# Side-chain substitutions in a minibinder against a phage portal protein

The site on this phage portal protein poses a problem of mixed chemistry. Its helices, strands and loops place hydrophobic side chains close to acidic and amide groups, so a binder has to cover nonpolar surface without stranding polar atoms that would otherwise bond to water.

Target sequence, possibly a single domain of the protein: MTEELLKEAEVLVEESNEEEIEFDFLKEIELANDAGVTRTVYAPNIVPGRVYRKAISLQYQTRQRMYKNDGKGKYEKDEKGHYIPLEATEESELGLLELQEEFLVEYFNNQFTVEELRNGLDARKYQETLDHAYNSALGNPTVEVKKK

Starting binder, 94 residues: SEEEEREYILKKLKAMLVQIAIYIDRGMLFEAQEFLVRFVDSLGDYGKKILEELSEIGDILERGESIPPDELREELEEFFEYLKEKIKEMEEEQ

The predicted pose of the binder on its target:
């Protein structure tokens, strides 16, 4: 069933002759220094297995911060079988953000620090970039449309 | 121009269709939901108007974090089919 949906989407794109749709992995990031001068940092050509394992870990840590659980992989469910969301707080949201920031630094092989990331990456593409690294490490390219 | 924006949004909707399918295929249902939320926010007023016609997306956006995985998969698959039909409709209007 799920393989069928992906095939259907690919056929639709082929029938549309949409050659501008690309499958991109995160390859670079631009960071500004205190003077506002930007530099380009390139991701390693290979995503090592240790980074892949950390992406898996981030996936689980994200879920543990979102849903009521025992800290050991067991999630509480309500009477309808739904997971019970934890109340979002500033601490929980910023804690999750910090995990994502640490992962992005690791994805780039520690070529910059979390502090350099926080100060240098444009806030308007901040979350998008964090998500892109996570997905890239898991082998899921971001599907993009080039604006020509 | 309005025509250029429409063409751009149509291409983005096609990209979204592929991305959602990839997430569903990989069993990454929560990532699919988070992607949808951010994608909708990124479309601007024209794109949001188009997606407001997709009443099912509201359920995903409001309750996805609490939805059991099997139910979330069904919602995402229904959204996929609806988006696919919307894309076809927009192409026929050209």
């Amino acid at each position: 069933m799920t393989e069928e949906l992906l095939k259907e989407a690919e056929v639709l794109v082929e029938e549309s002759n949409e050659e501008e749709i690309e499958f991109d992995f995160l390859k670079e990031i631009e960071l500004a220094n205190d003077a506002g001068v930007t530099r380009t940092v390139y991701a390693p050509n290979i995503v090592p297995g240790r980074v892949y394992r950390k992406a898996i870990s981030l996936q689980y840590q994200t879920r543990q911060r979102m849903y009521k659980n025992d800290g050991k992989g067991k999630y509480e469910k309500d009477e309808k079988g739904h997971y019970i969301p934890l109340e979002a707080t500033e601490e929980s949201e910023l804690g999750l953000l910090e995990l994502q920031e640490e992962f992005l630094v690791e994805y780039f092989n520690n070529q910059f620090t979390v502090e350099e990331l926080r100060n240098g990456l444009d806030a308007r593409k901040y979350q998008e970039t964090l998500d892109h690294a996570y997905n890239s490490a898991l082998g899921n390219p971001t599907v993009e449309v080039k604006k020509k | 121009s309005e025509e250029e924006e429409r063409e751009y949004i149509l291409k983005k909707l096609k990209a979204m269709l592929v991305q959602i399918a990839i997430y569903i295929d990989r069993g990454m249902l929560f990532e699919a939901q988070e992607f949808l939320v951010r994608f909708v926010d990124s479309l601007g007023d024209y794109g949001k108007k188009i997606l407001e016609e997709l009443s099912e997306i509201g359920d995903i956006l409001e309750r996805g974090e609490s939805i059991p995985p099997d139910e979330l998969r069904e919602e995402l698959e229904e959204f996929f089919e609806y988006l696919k039909e919307k894309i076809k409709e927009m192409e026929e209007e050209q």

All structures and binding effects here, however plausible, are computed rather than measured. Each mutant is built on the current lead, the best design so far, and compared with it. Substitutions are always in the binder. The first lead is the starting design, which cannot be placed on the target with confidence.

## 1. Ile67→Met

Put simply, Ile67→Met is predicted to make the binder stick more tightly. A defined complex now emerges, with this loop residue just grazing target Tyr83. Flexible methionine may settle more easily than branched isoleucine, but so light a touch hardly explains the gain. This mutant becomes the current lead.

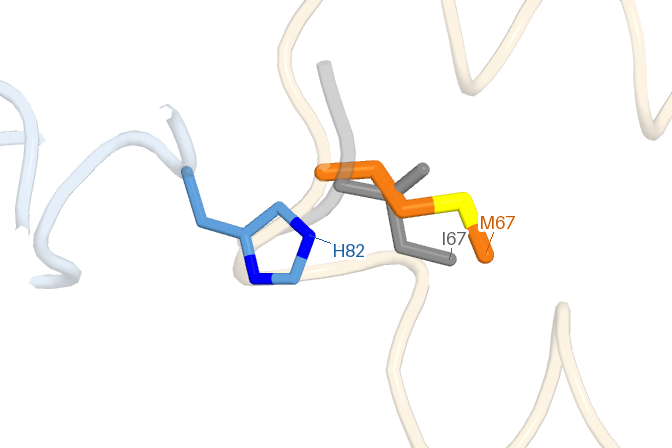
Ile67→Met near target His82, with the old side chain in gray, the new one in orange and target residues in blue. Each close-up shows one of several predicted models, with close polar atoms joined by dashes; the text goes by what most predictions agree on, which may be fewer bonds.

## 2. Lys14→Gly and Glu91→Leu

Together, Lys14→Gly and Glu91→Leu render the binder far less sticky in the model. In the lead, Lys14 of helix 1 lies against target Leu12, hydrogen-bonds to target Ser16 and forms a salt bridge with target Glu18. Glu91, in helix 5, only brushes that serine. The mutant has no reliable placement. Glycine removes the lysine's contacts and tends to loosen helices, though the leucine may share the blame. Neither is kept.

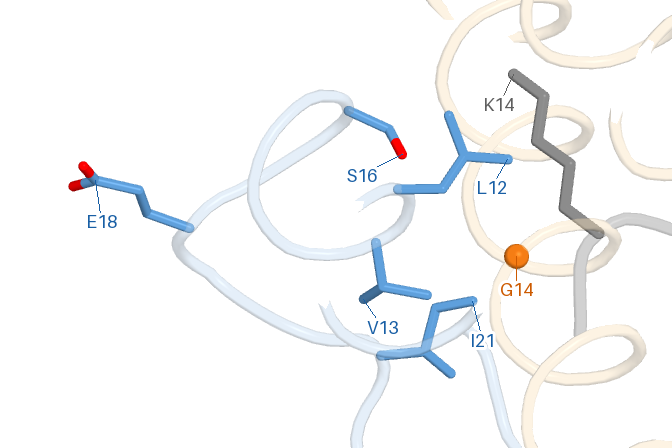
Lys14→Gly with target Leu12, Ser16 and Glu18.

## 3. Ala21→Thr and Arg38→Ser

Introduced together, Ala21→Thr and Arg38→Ser are a large predicted setback. Ala21, in helix 1, nestles against target Leu5 and Leu6, while Arg38, in helix 2, pairs with target Asp131. With both changed, the binding mode becomes uncertain. Threonine may crowd the leucines, and serine cannot make the salt bridge, but the two effects are not separable. The lead stands.

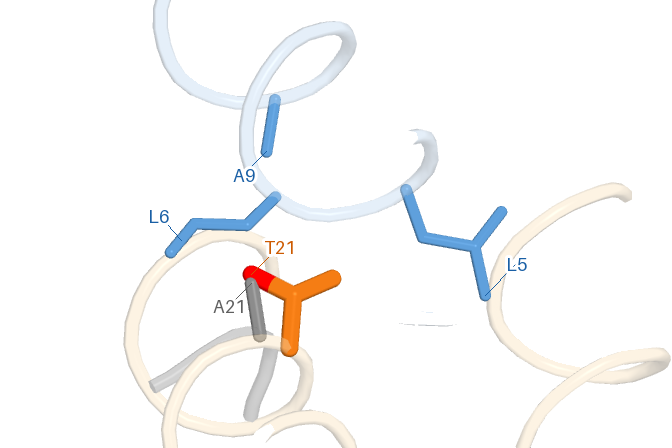
Ala21→Thr with target Leu5, Leu6 and Ala9.

## 4. Val18→Lys and Asp25→Gly

Val18→Lys with Asp25→Gly is expected to make the binder hold much less tightly. Both positions lie on helix 1. Val18 sits among target Ala9, Phe23 and Val143, and Asp25 hydrogen-bonds to the target backbone at Glu3, Leu5 and Leu6. No dependable complex remains. Either burying a charge in a nonpolar patch or deleting those hydrogen bonds could account for this, and both substitutions are dropped.

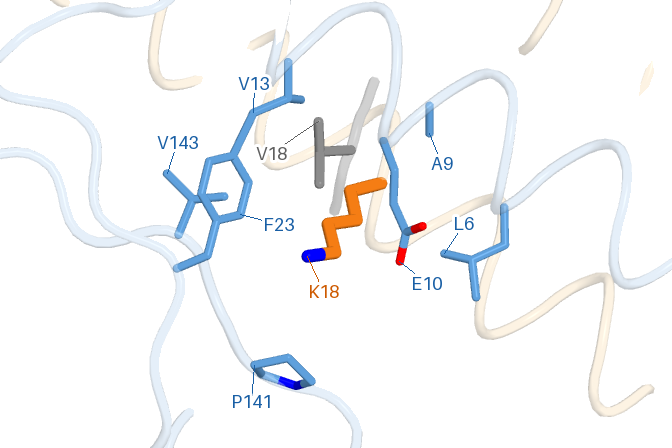
Val18→Lys with target Ala9, Phe23 and Val143.

## 5. Ala21→Phe and Asp25→Glu

In this mutant, Ala21→Phe and Asp25→Glu leave the binder far less sticky by prediction. The original residues both meet the start of the target's first helix, around Leu5 and Leu6, and their replacements yield no trustworthy arrangement. The ring may be too bulky, or glutamate's extra carbon may carry its carboxylate past the backbone groups that aspartate reaches. The lead is unchanged.

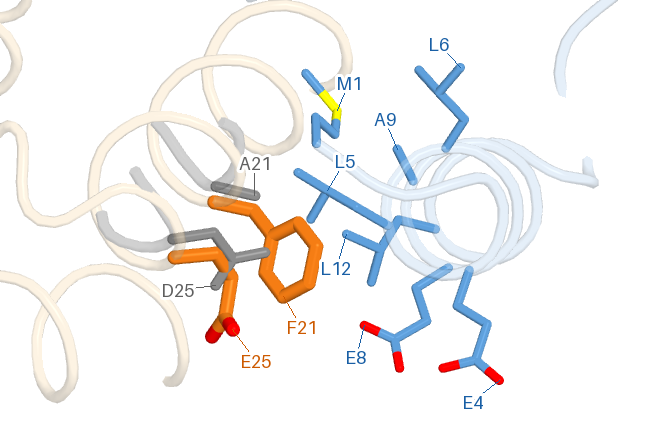
Ala21→Phe and Asp25→Glu with target Leu5, Leu6 and Ala9.

## 6. Lys12→Ile

Lys12→Ile is a computed setback for binding. Lys12, in helix 1, rests on target Val145, whereas the isoleucine mutant cannot be positioned reliably. A hydrophobic residue would seem to suit a valine neighbor, so this contact does not explain the loss. Lys12 stays.

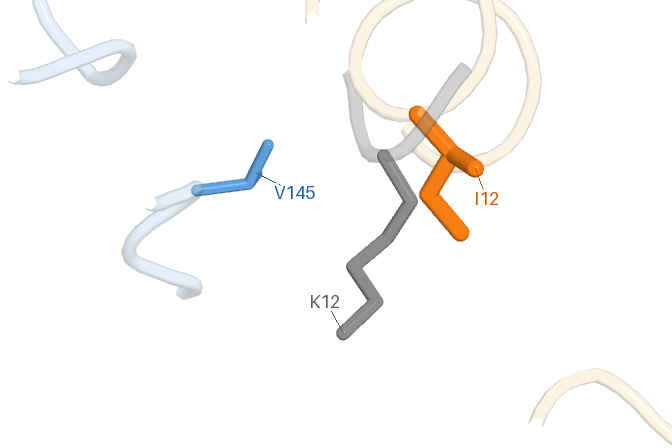
Lys12→Ile with target Val145.

## 7. Val18→Lys and Gln19→Leu

Val18→Lys and Gln19→Leu are predicted to loosen the binder's grip greatly. Next to the nonpolar contacts of Val18, Gln19 lies on target Val143 and hydrogen-bonds to its backbone, a bond no leucine side chain can make. Again no clear complex forms. Both mutants with Lys18 fare badly, which casts suspicion on it, although neither tests it alone. The pair is discarded.

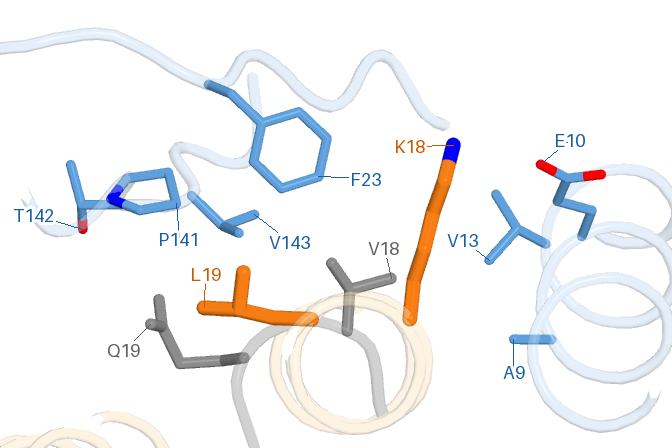
Val18→Lys and Gln19→Leu with target Ala9, Phe23 and Val143.

## 8. Lys14→His

Lys14→His renders the modelled binder stickier. Position 14 gives up target Leu12, Ser16 and Glu18, and the histidine instead lies against target Val13 and Val145. Binder Tyr23 gains contact with target Asn140, while binder Lys11 loses target Glu18 and Glu20. Two salt bridges disappear, suggesting that the new packing is worth more than those ion pairs. This mutant becomes the current lead.

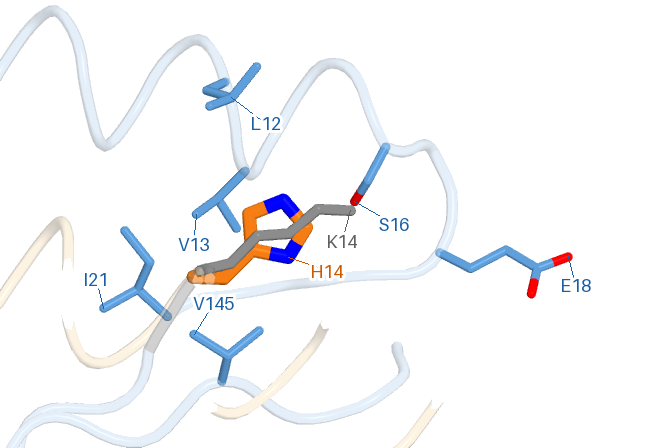
Lys14→His with target Leu12, Val13, Ser16, Glu18 and Val145.

## 9. Ile22→Asn and Leu51→Ile

As a pair, Ile22→Asn and Leu51→Ile are a major setback for predicted binding. Ile22, in helix 1, touches target Leu6 and Phe23, while Leu51, in helix 3, has no lasting contact with the target. The mutant's placement is unresolved. Lost hydrophobic contact at 22 and disturbed packing within the binder at 51 are both possible causes. The lead is retained.

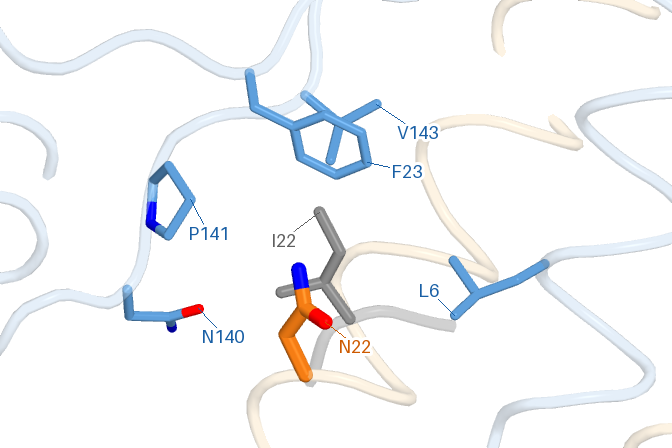
Ile22→Asn with target Leu6, Phe23 and Asn140.

## 10. His14→Lys and Ile22→Asn

Put simply, His14→Lys with Ile22→Asn is predicted to make the binder stick far more tightly. The restored Lys14 keeps target Val13, leaves Val145 and forms a salt bridge with target Glu19. Asn22 gives up target Phe23 but keeps Leu6, and it hydrogen-bonds to target Asn140 and the backbone of Gly139. Binder Val18 picks up target Phe23, and binder Asp25 adds backbone hydrogen bonds to target Glu4 and Leu5. The bridge from binder Arg38 to target Asp131 is lost.

This sequence differs from mutant 1 only by Asn22, so asparagine outperforms isoleucine when Lys14 is present, probably by satisfying the target's polar loop. The failure of mutant 9 may therefore reflect Ile51 or the pairing with His14. Both substitutions enter the current lead.

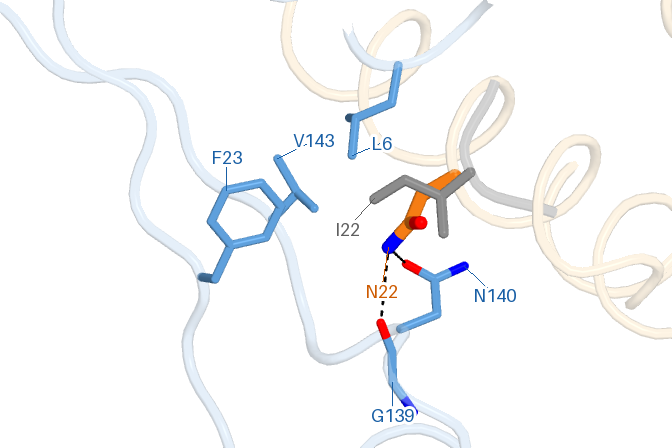
Ile22→Asn with target Leu6, Phe23, Gly139 and Asn140.

## 11. Val18→Ala

Val18→Ala leaves the binder less sticky in the calculation. Valine fits against target Ala9, Ile21, Phe23 and Val143, whereas alanine only skims Leu6, Ala9, Ile21 and Val143. Binder Phe80 also shifts from target Ala9 to Glu8. Removing two methyl groups probably leaves the hydrophobic patch underfilled. Val18 stays.

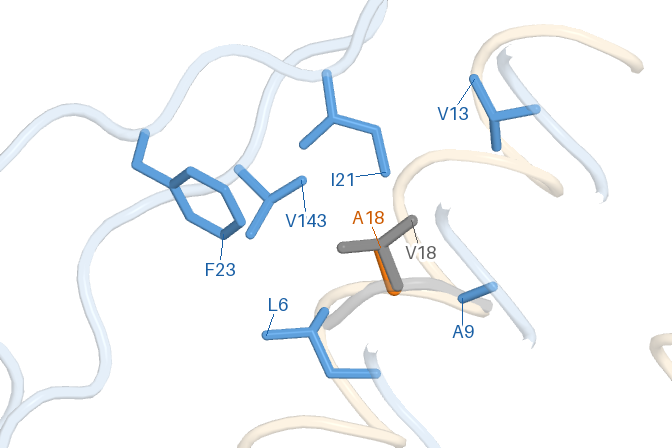
Val18→Ala with target Ala9, Ile21, Phe23 and Val143.

## 12. Met28→Leu

Met28→Leu is an expected setback for binding. From the loop after helix 1, methionine reaches target Leu138 and Asn140, but leucine reaches only Leu138. The longer, unbranched chain seems to cover this surface better, and the return of the bridge from binder Arg38 to target Asp131 does not compensate. Met28 is kept.

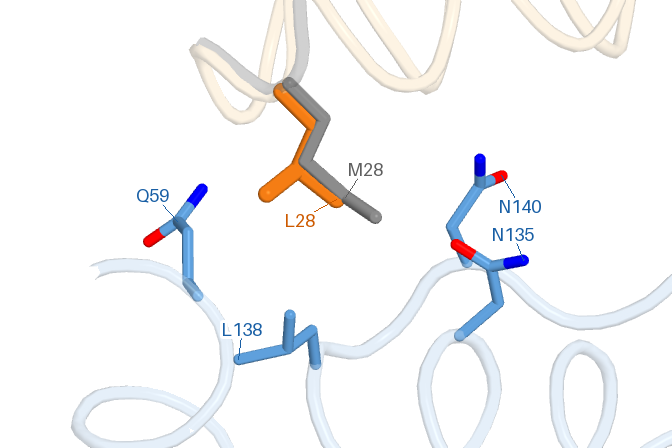
Met28→Leu with target Leu138 and Asn140.

## 13. Arg26→Lys and Phe30→Met

With Arg26→Lys and Phe30→Met, the binder is predicted to stick about as before. At the end of helix 1, lysine still touches target Gly139 but loses arginine's hydrogen bond to its backbone and the contact with target Met1. In helix 2, position 30 trades target Arg63 and Tyr83 for Met66 and Tyr67. Binder Ile87 also leaves target Leu12. The substitutions may be individually mild or may offset each other, and neither is carried forward.

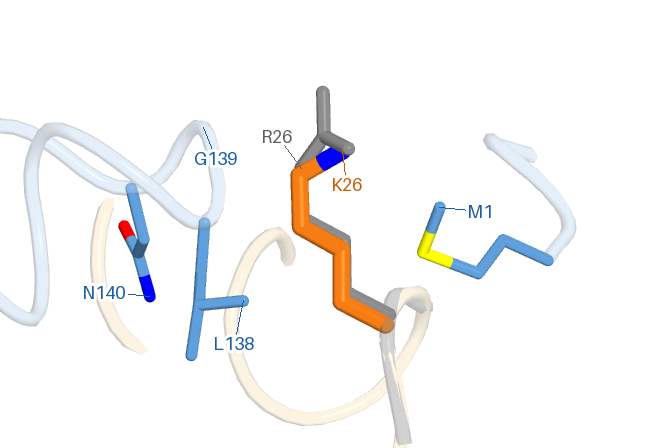
Arg26→Lys with target Met1 and Gly139.

## 14. Phe30→Tyr and Arg63→Phe

Phe30→Tyr and Arg63→Phe make the binder stickier in the model. Tyr30 keeps target Arg63 but loses target Tyr83. In binder helix 4, Phe63 only grazes target His82, to which the arginine was hydrogen-bonded. Elsewhere, the backbone of binder Glu65 gains a hydrogen bond to target Arg63, and binder Arg38 pairs again with target Asp131. The benefit may be indirect, since both substituted positions lose contacts, and neither can be credited alone. This mutant becomes the current lead.

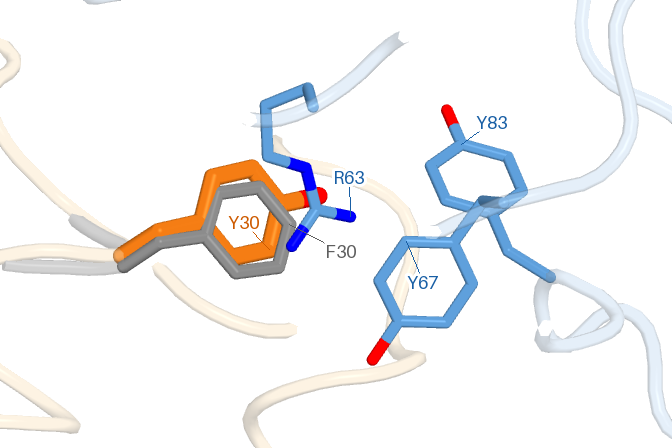
Phe30→Tyr with target Arg63, Tyr67 and Tyr83.

## 15. Glu81→Ser

Glu81→Ser is an essentially neutral change for predicted binding. Glu81, in helix 5, sits near the like charge of target Glu8, while serine makes no persistent contact. The repulsion seems to cost little, perhaps because water screens it. The lead keeps Glu81.

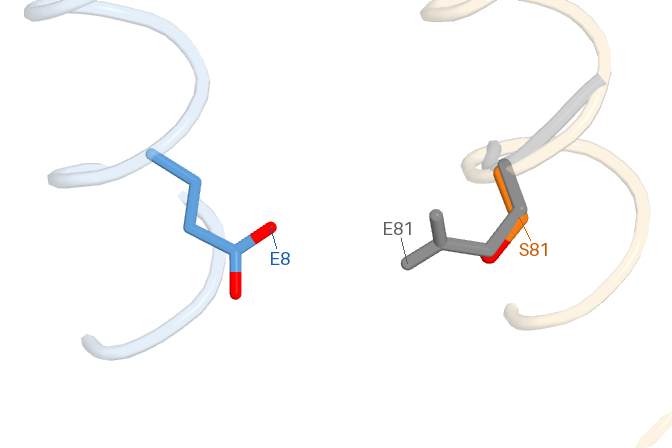
Glu81→Ser with target Glu8.

## 16. Leu17→Arg and Arg38→Asp

Leu17→Arg and Arg38→Asp are expected to make the binder hold far less tightly. Leu17, in helix 1, covers target Ala9 and Leu12, and Arg38 pairs with target Asp131. The mutant has no convincing placement. It would put a charge on a nonpolar surface and set an acid opposite an acid, either of which could be responsible. Both are discarded.

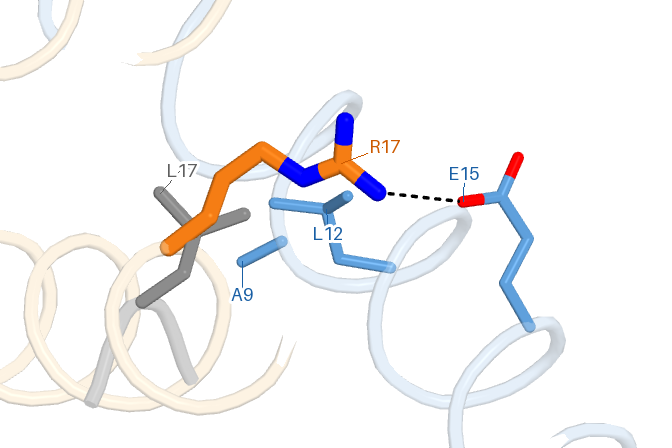
Leu17→Arg with target Ala9, Leu12 and Glu15.

## 17. Ala21→Phe

On its own, Ala21→Phe renders the binder far less sticky by prediction. Alanine sits on target Leu5, whereas the ring meets target Met1 and Leu6. Binder Val18 loses target Ala9 and Ile21 and moves onto Val13, which binder Lys14 leaves. New contacts, from binder Tyr8 to target Lys147 and binder Ile24 to target Met1, do not compensate. The ring appears to wedge helix 1 out of place, consistent with both earlier mutants that enlarge this position. Ala21 stays.

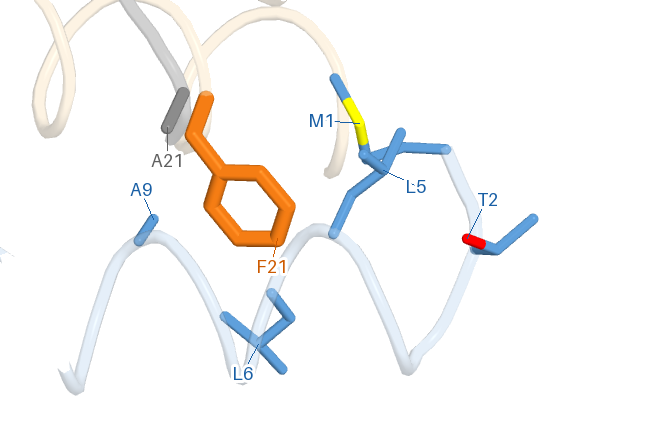
Ala21→Phe with target Met1, Leu5 and Leu6.

## The final design

The best design overall is mutant 14, which carries Ile22→Asn, Phe30→Tyr, Arg63→Phe and Ile67→Met. It has a confidently modelled interface and is predicted to bind far better than the start.

Final binder sequence: SEEEEREYILKKLKAMLVQIANYIDRGMLYEAQEFLVRFVDSLGDYGKKILEELSEIGDILEFGESMPPDELREELEEFFEYLKEKIKEMEEEQ

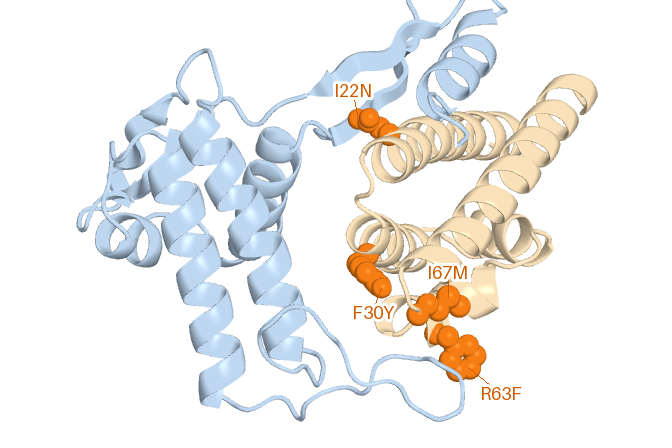
The whole final complex, with the target in pale blue, the binder in pale orange and the side chains that differ from the start as orange spheres.

## What this target wants

The predictions favor an interface carried by binder helix 1, with closely sized nonpolar residues at its center. Valine at 18 fills the patch formed by target Ala9, Ile21, Phe23 and Val143, and a small alanine at 21 fits against target Leu5. Leu17 covers target Ala9 and Leu12.

Around this center, the models favor hydrogen-bonding side chains. Asn22 engages target Gly139 and Asn140, Gln19 reaches target Asn140 and the backbone of Pro141 and Val143, and Asp25 binds the backbone of target Leu5 and Leu6. Of these, only Asn22 is supported by a single-residue comparison. Methionine is preferred over leucine at 28 and over isoleucine at 67, and Tyr30 with Phe63 helps as a pair. Charge effects are less clear-cut: the bridge from binder Arg38 to target Asp131 comes and goes, and removing the acid at 81 changes little.

The predictions argue against bulk at 21, a smaller side chain at 18 and isoleucine at 12. On the weaker evidence of paired substitutions, they also discourage charge at 17 or 18, glycine at 14, and replacing Gln19, Asp25 or Arg38.